The target is a BrnT family toxin from Acetobacteraceae, or possibly one domain of it. The site spans helices, strands and loops, and the binder is an antibody Fv.

Target sequence: MTATHHAFDWHDEKSAACLAIRGFDFIYAARIFLGEVIEREDTRKDYGETRIQAVGMIEGCRYMVVYTRRGDVTWIISARRMHGKEWKKWQG

Starting design: VH: QVQLVQSGAEVKKPGASVKVSCKASGYISTKFELNWVRQAPGQGLEWMGEITADPDDAYYDEKFQGRVTMTRDTSISTAYMELSRLRSDDTAVYYCAREIIRYGEYEDYWGQGTTVTVSS VL: DIQMTQSPSFLSASVGDRVTITCRASQSIGFLLAWYQQKPEKAPKRLIYKATSLQSGVPSRFSGSGSGTEFTLTISSLQPEDFATYYCQQDDDVPYTFGQGTKLEIK

Co-folded model of the target and the binder:
């Protein structure tokens, strides 16, 4: 049960890349966990670890954050905005 | 420090193609994400599309489907919008733009615009 | 696709007047609406994001209100430099459509 997210970490280079590429960092993206999130195991590939896709909202915009658990830490791997058409397809 | 600098004005004949560039500097990656917007003379702003990264994908307004291609050259931190089979009503100023969320600030950046004139 | 309809298309007012511009979305967009100012031969400048949030460096005489399908930009005391065209844009879903614009003439 992964309903609670209290501690976050990530590779600093990944967060800096997200800022440079997409215009926001992982500190910002972690804000989805302040509200309700919908989580799904990421089975798109064998990553050698369990990865979770989490979809939540920051100030009305939807974001997908991919993370793995490392002890009590939510380890953020990637983040991106999810527009409405993608959200509709992702549901279900 | 973030700047978007676009290529210069172009004059084209109907049926030709145009490729407008947008070069980024500052805290922007060589594969930065971007929106393209155009404005015909005396007309309003018209969103054309966006290019994303990881995955590399593009979303176009259906009005431009089949005629527009948005790409990037990561070796020179430059994005491109190419519009083919030009018509006189493609005469417009073309802008690149993006948002950066930094230190709690929602920052809005626009290129200076590229005038494309399509004349017979 | 989400259509954005602005009114009025043209507005004439005097320095010091309070003016309002409205924008209607064809479906709910929550608070995902921005207001832009554009002066002749310049790129647009964002004034308001997320319906009500004032962009840093924008004078406090500008304000936004609304949610869902109806939104308003207000200039509380019109200044000479506010002569421009104003656009709303929804940021909820692609294509991120603009309203058709409101040209504000001062005098």

The site includes target L19 to F24 with nearby Y28, a turn around E59 and G60, and a basic stretch from R81 to K85. Antibody residues are marked VH or VL and numbered sequentially along each chain. All structures and effects described here are computational predictions and may not reflect real binding.

## Design 1: VH R98Q

The VH R98Q mutant is predicted to be strongly affinity-reducing relative to the starting design, which remains the current lead. VH R98, at the base of CDR-H3, only grazes target L19 to G23, yet with glutamine the antibody has no reliable pose. Such light contact does not explain the loss, though the arginine may support the loop.

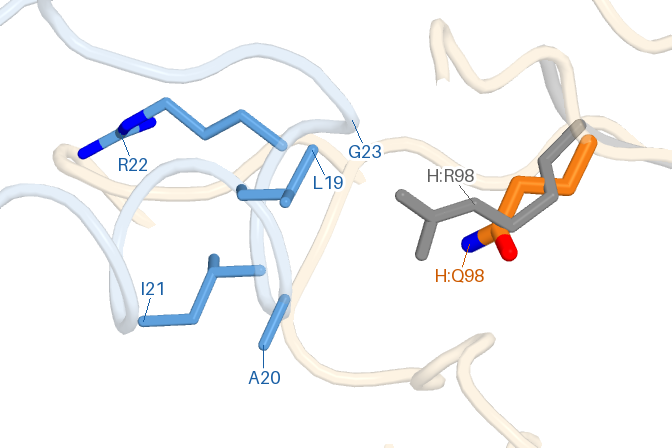
VH R98Q laid onto the earlier pose near target L19 to G23, with the old side chain gray, the new one orange and target residues blue. Dashes in these pictures mark polar contacts in a single prediction; some don't hold up in repeat predictions, and the text doesn't count them.

## Design 2: VH I100Q and VL D93Q

Carrying VH I100Q and VL D93Q, the antibody underperforms the current lead in predicted binding. VH I100 in CDR-H3 rests against target G23, while VL D93 in CDR-L3 hydrogen-bonds to the backbone of target G84 and K85 and forms a salt bridge with K85. The variant's placement is uncertain. Losing either the hydrophobic surface or the negative charge could be responsible.

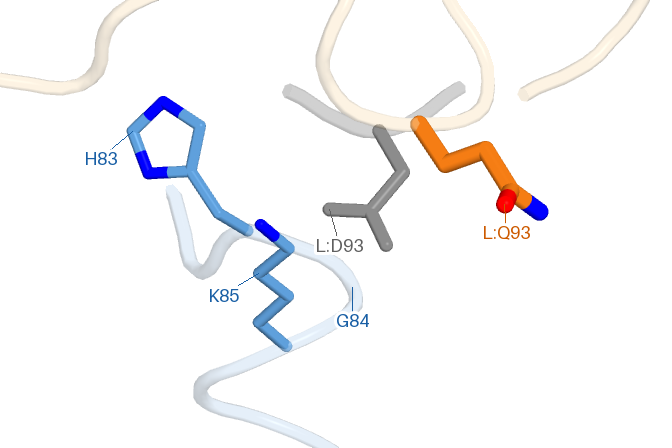
VL D93Q beside target H83, G84 and K85.

## Design 3: VH R98T

Following VH R98T, the target is expected to be bound worse than by the current lead. Arginine's light touch on target L19 to G23 gives way to an unsettled pose. Neither threonine nor glutamine substitutes here, suggesting that arginine's reach or charge matters.

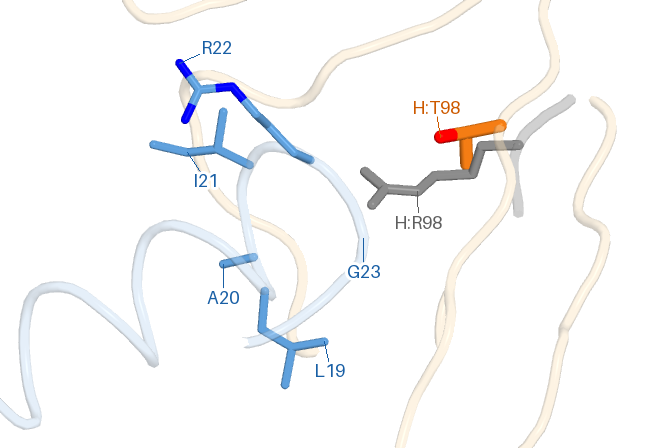
VH R98T beside target L19 to G23.

## Design 4: VH E33Y and VH R102V

Together, VH E33Y and VH R102V seem to hurt modelled binding badly. VH E33 in CDR-H1 lies against target I21 and R22, with a backbone hydrogen bond to I21 and a salt bridge to R22. VH R102 in CDR-H3 merely brushes target L19. No dependable pose emerges for the variant. Tyrosine cannot keep the salt bridge, a plausible cause, but neither edit is tested alone.

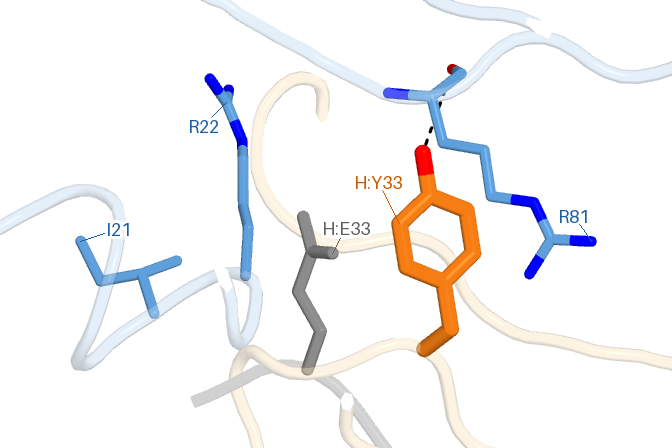
VH E33Y beside target I21, R22 and R81.

## Design 5: VH K31A and VH I100F

Against the target, the variant with VH K31A and VH I100F is predicted to perform far worse than the current lead. VH K31 in CDR-H1 normally contacts target I21, and VH I100 meets target G23, but their replacements cannot be placed with confidence. Alanine may be too short, or phenylalanine too bulky for a close approach to glycine.

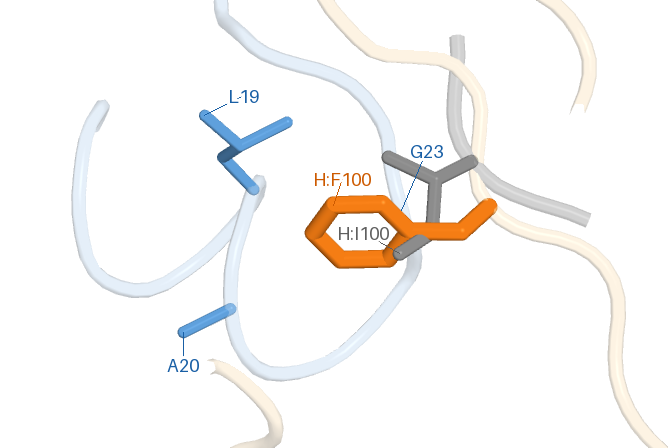
VH I100F beside target L19, A20 and G23.

## Design 6: VL D91E

VL D91E is worth a look, because it keeps the charge yet impairs predicted binding. In the current lead, this CDR-L3 aspartate holds target R81 through a salt bridge and a hydrogen bond from its own backbone. Glutamate leaves the pose in doubt, perhaps because its extra carbon misplaces the charge.

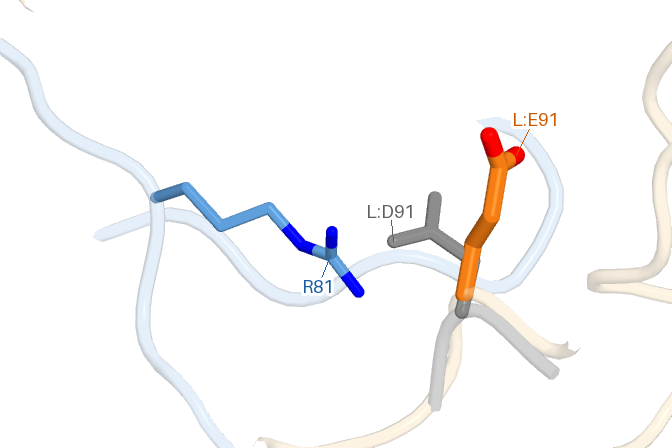
VL D91E beside target R81.

## Design 7: VH E50Y and VH D54Y

The mutant with VH E50Y and VH D54Y is predicted to be strongly affinity-reducing. In the current lead's CDR-H2, VH E50 skims target H83 and the backbone of VH D54 hydrogen-bonds to target R22. The tyrosines yield no trustworthy complex. They may crowd the loop or remove negative charge that suits this basic surface.

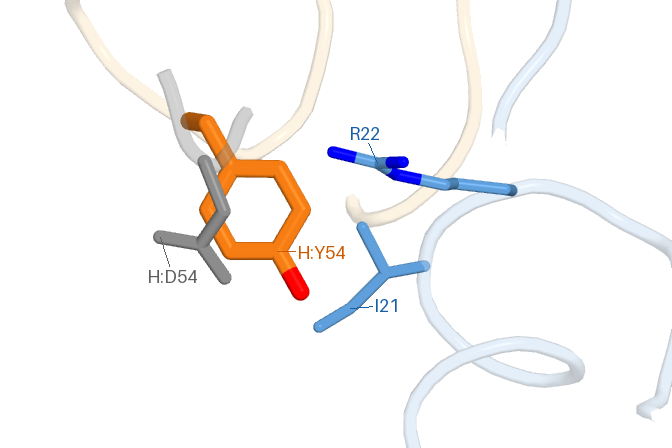
VH D54Y beside target I21 and R22.

## Design 8: VH I28T and VL F31I

With VH I28T and VL F31I, the antibody outperforms the current lead in predicted binding, and both edits are carried forward. VH position 28 in CDR-H1 only grazes target A20, before and after. In CDR-L1, VL F31 has no steady contact, whereas VL I31 settles against target G60.

Elsewhere, VH Y106 gains packing against target E59, VL D92 a backbone hydrogen bond with target G84, and VL D93 a hydrogen bond to target H83. VH S29 loses its backbone bond to target A20. The smaller isoleucine may fit the glycine turn better, although the credit cannot be divided between the edits.

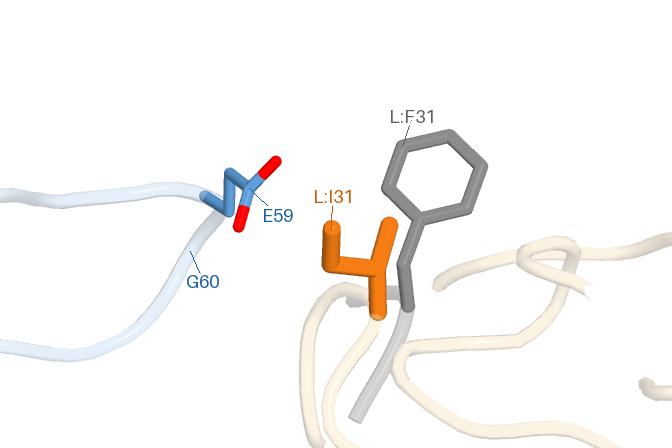
VL F31I beside target E59 and G60.

## Design 9: VH Y59W and VH E99D

After VH Y59W and VH E99D, the target is expected to be bound far worse than by the current lead. In CDR-H2, VH Y59 just reaches target H83, while tryptophan covers H83, K85 and E86. In CDR-H3, shortening VH E99 removes faint contact with target R22 and G23. VH Y106 also lets go of target Y28, so the larger ring's gains may be outweighed by losses elsewhere.

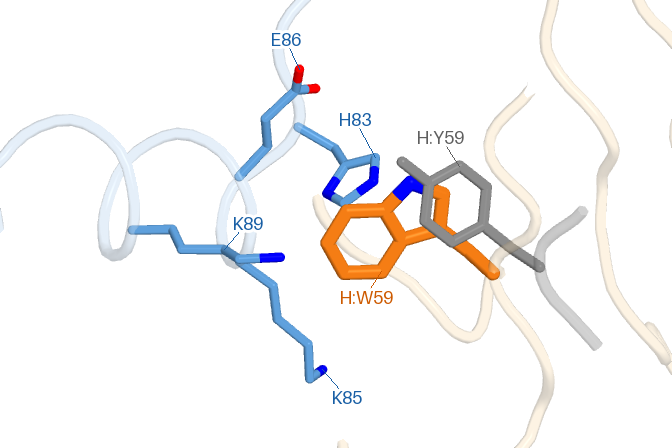
VH Y59W beside target H83, K85, E86 and K89.

## Design 10: VH Y59N and VH E99T

Pairing VH Y59N with VH E99T seems to hurt computed binding relative to the current lead. The asparagine hydrogen-bonds to target K85, while the threonine makes no steady contact. The pose shifts, and VH E33 loses its backbone bond and packing with target I21. This design and the previous one both replace VH Y59 and VH E99, so either residue could be helping to hold the pose.

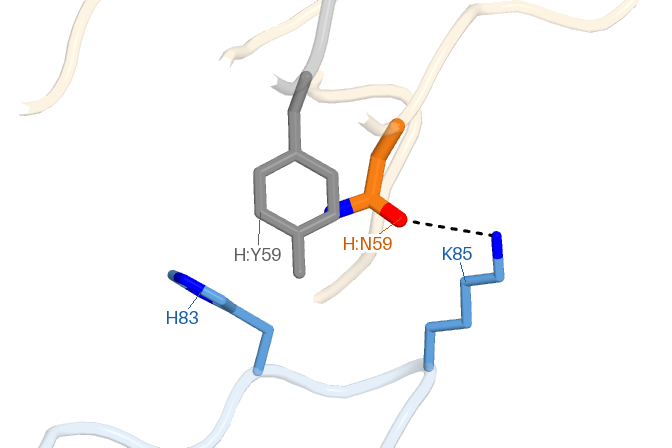
VH Y59N beside target H83 and K85.

## Design 11: VL D93Y

The VL D93Y variant is predicted to perform far worse against the target than the current lead. The aspartate hydrogen-bonds to target H83, G84 and K85 and pairs with the charge of K85. With tyrosine, no convincing pose remains. This single edit suggests that the loop needs a compact acidic partner, a role a neutral ring cannot fill.

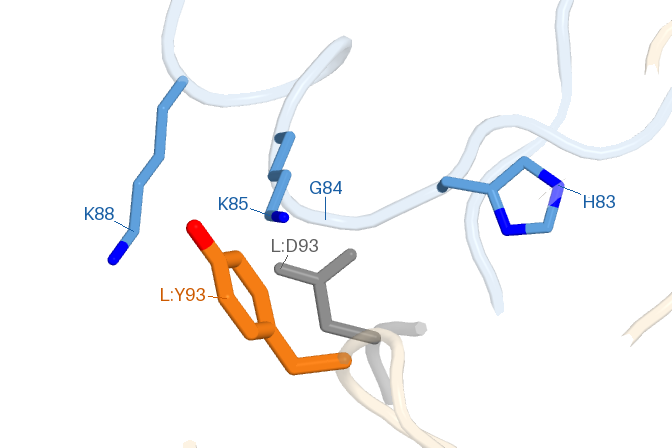
VL D93Y beside target H83, G84, K85 and K88.

## Design 12: VH A53Y

VH A53Y deserves a look, because it impairs predicted binding relative to the current lead while keeping its local contact. The backbone at this CDR-H2 position still hydrogen-bonds to target R22, but the pose shifts, possibly to accommodate the ring. VH D54 gains a salt bridge with target K14, while VH E33 loses its backbone bond to target I21 and its packing against R22, apparently a poor trade.

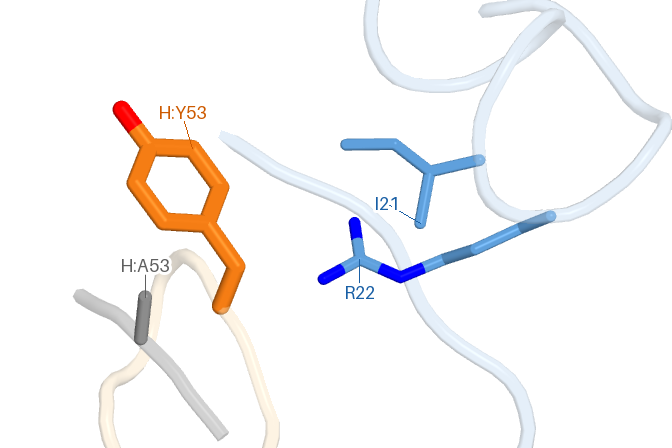
VH A53Y beside target I21 and R22, with the old binder laid onto the new pose.

## Design 13: VH R102H and VL D93T

The mutant combining VH R102H and VL D93T is predicted to be strongly affinity-reducing. Histidine meets target L19, where the current lead's arginine has no steady contact. Threonine, however, gives up the aspartate's whole hold on target H83 to K85, and VH Y106 parts from target Y28. The missing carboxylate is a likely cause, consistent with the other edits at VL D93.

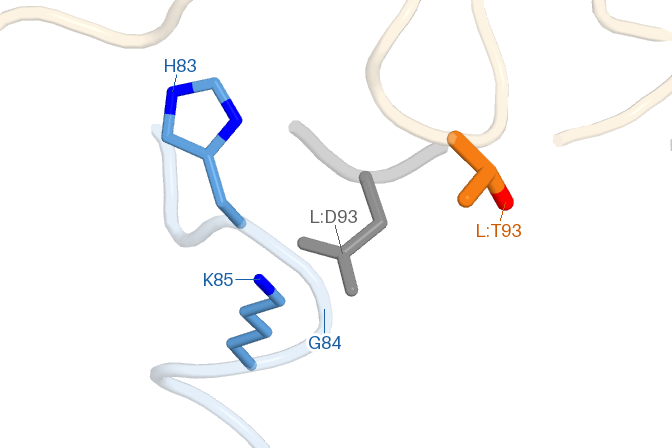
VL D93T beside target H83, G84 and K85.

## Design 14: VH Y103N and VH D108A

Carrying VH Y103N and VH D108A, the antibody outperforms the current lead in modelled binding, and both edits are kept. Neither CDR-H3 position touches the target steadily, before or after, so contacts do not explain the gain. Removing a ring or a charge might alter the loop's preferred shape.

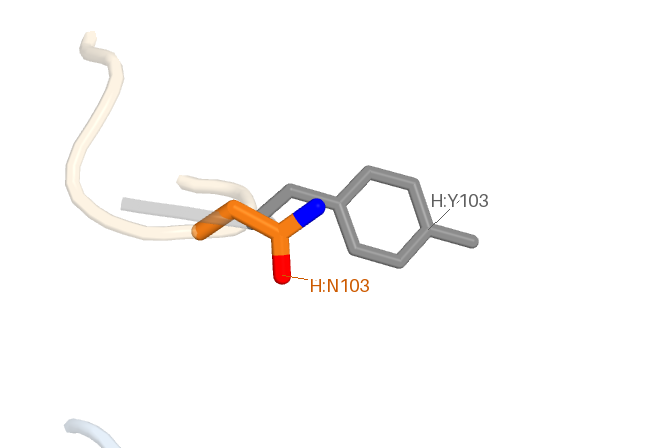
Close-up of VH Y103N, with no target residue near enough to draw.

## Design 15: VH K31W

Following VH K31W, the target is expected to be bound far worse than by the current lead. Lysine lies against target I21, whereas tryptophan leaves the complex poorly defined. A long, flexible side chain may suit this spot, which would also fit the earlier paired edit to alanine.

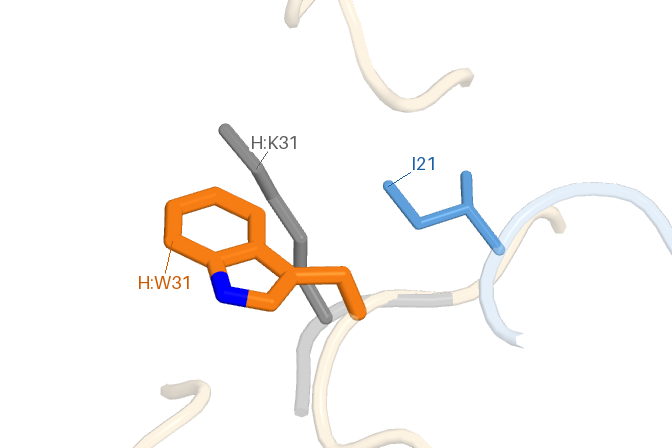
VH K31W beside target I21.

## Design 16: VH A58N

VH A58N seems to help predicted binding, and it joins the current lead. Neither alanine nor asparagine at this CDR-H2 position makes steady target contact. VH A53 and VH D54 lose their backbone hydrogen bonds to target R22, and VH Y59 its packing against target H83, so the contacts leave the improvement unexplained.

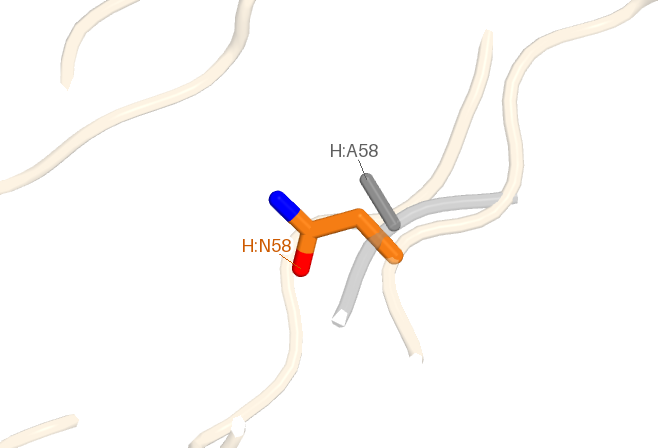
Close-up of VH A58N, with no target residue near enough to draw.

## The final design and what the predictions favor

Design 16 is the best overall, with far better predicted binding than the start and a confidently modelled interface. It carries VH I28T, VH A58N, VH Y103N, VH D108A and VL F31I.

Final sequence: VH: QVQLVQSGAEVKKPGASVKVSCKASGYTSTKFELNWVRQAPGQGLEWMGEITADPDDNYYDEKFQGRVTMTRDTSISTAYMELSRLRSDDTAVYYCAREIIRNGEYEAYWGQGTTVTVSS VL: DIQMTQSPSFLSASVGDRVTITCRASQSIGILLAWYQQKPEKAPKRLIYKATSLQSGVPSRFSGSGSGTEFTLTISSLQPEDFATYYCQQDDDVPYTFGQGTKLEIK

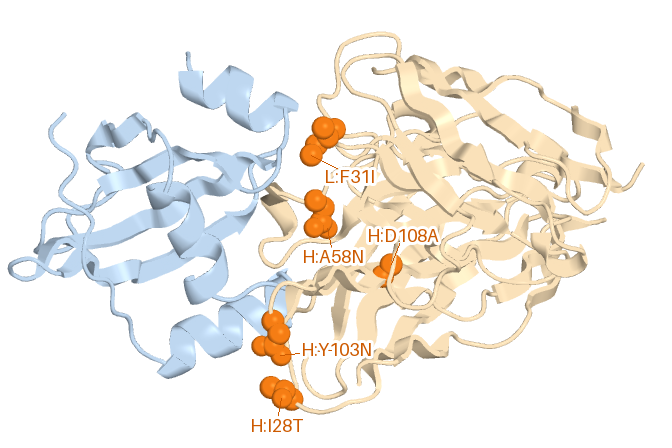
The final complex, with the target pale blue, the binder pale orange and side chains that differ from the start as orange spheres.

The predictions favor acidic side chains facing the target's basic residues: VH E33 at target R22 and, most clearly, VL D93 at target H83 to K85. Near target R81, they prefer aspartate to glutamate at VL 91, although only its backbone bond persists in the final complex. They also favor long, basic side chains at VH K31, against target I21, and VH R98, which now hydrogen-bonds to the backbone of target A20.

Aliphatic side chains supply packing, with VH I101 against target F24 and Y28, and VL I31 and VL L32 at the target's G60 turn. VH Y106 offers both a ring and hydrogen bonds to target Y28 and E59, and VL K50 also engages E59. Of these packing positions, only VL 31 is varied here.

The predictions argue against removing the paired acids or adding bulky aromatics at the interface in CDR-H1, CDR-H2 and CDR-L3. They favor small or modest side chains at the periphery, and disfavor new contacts that come at the expense of those made by VH E33, VH Y106 or VL D93.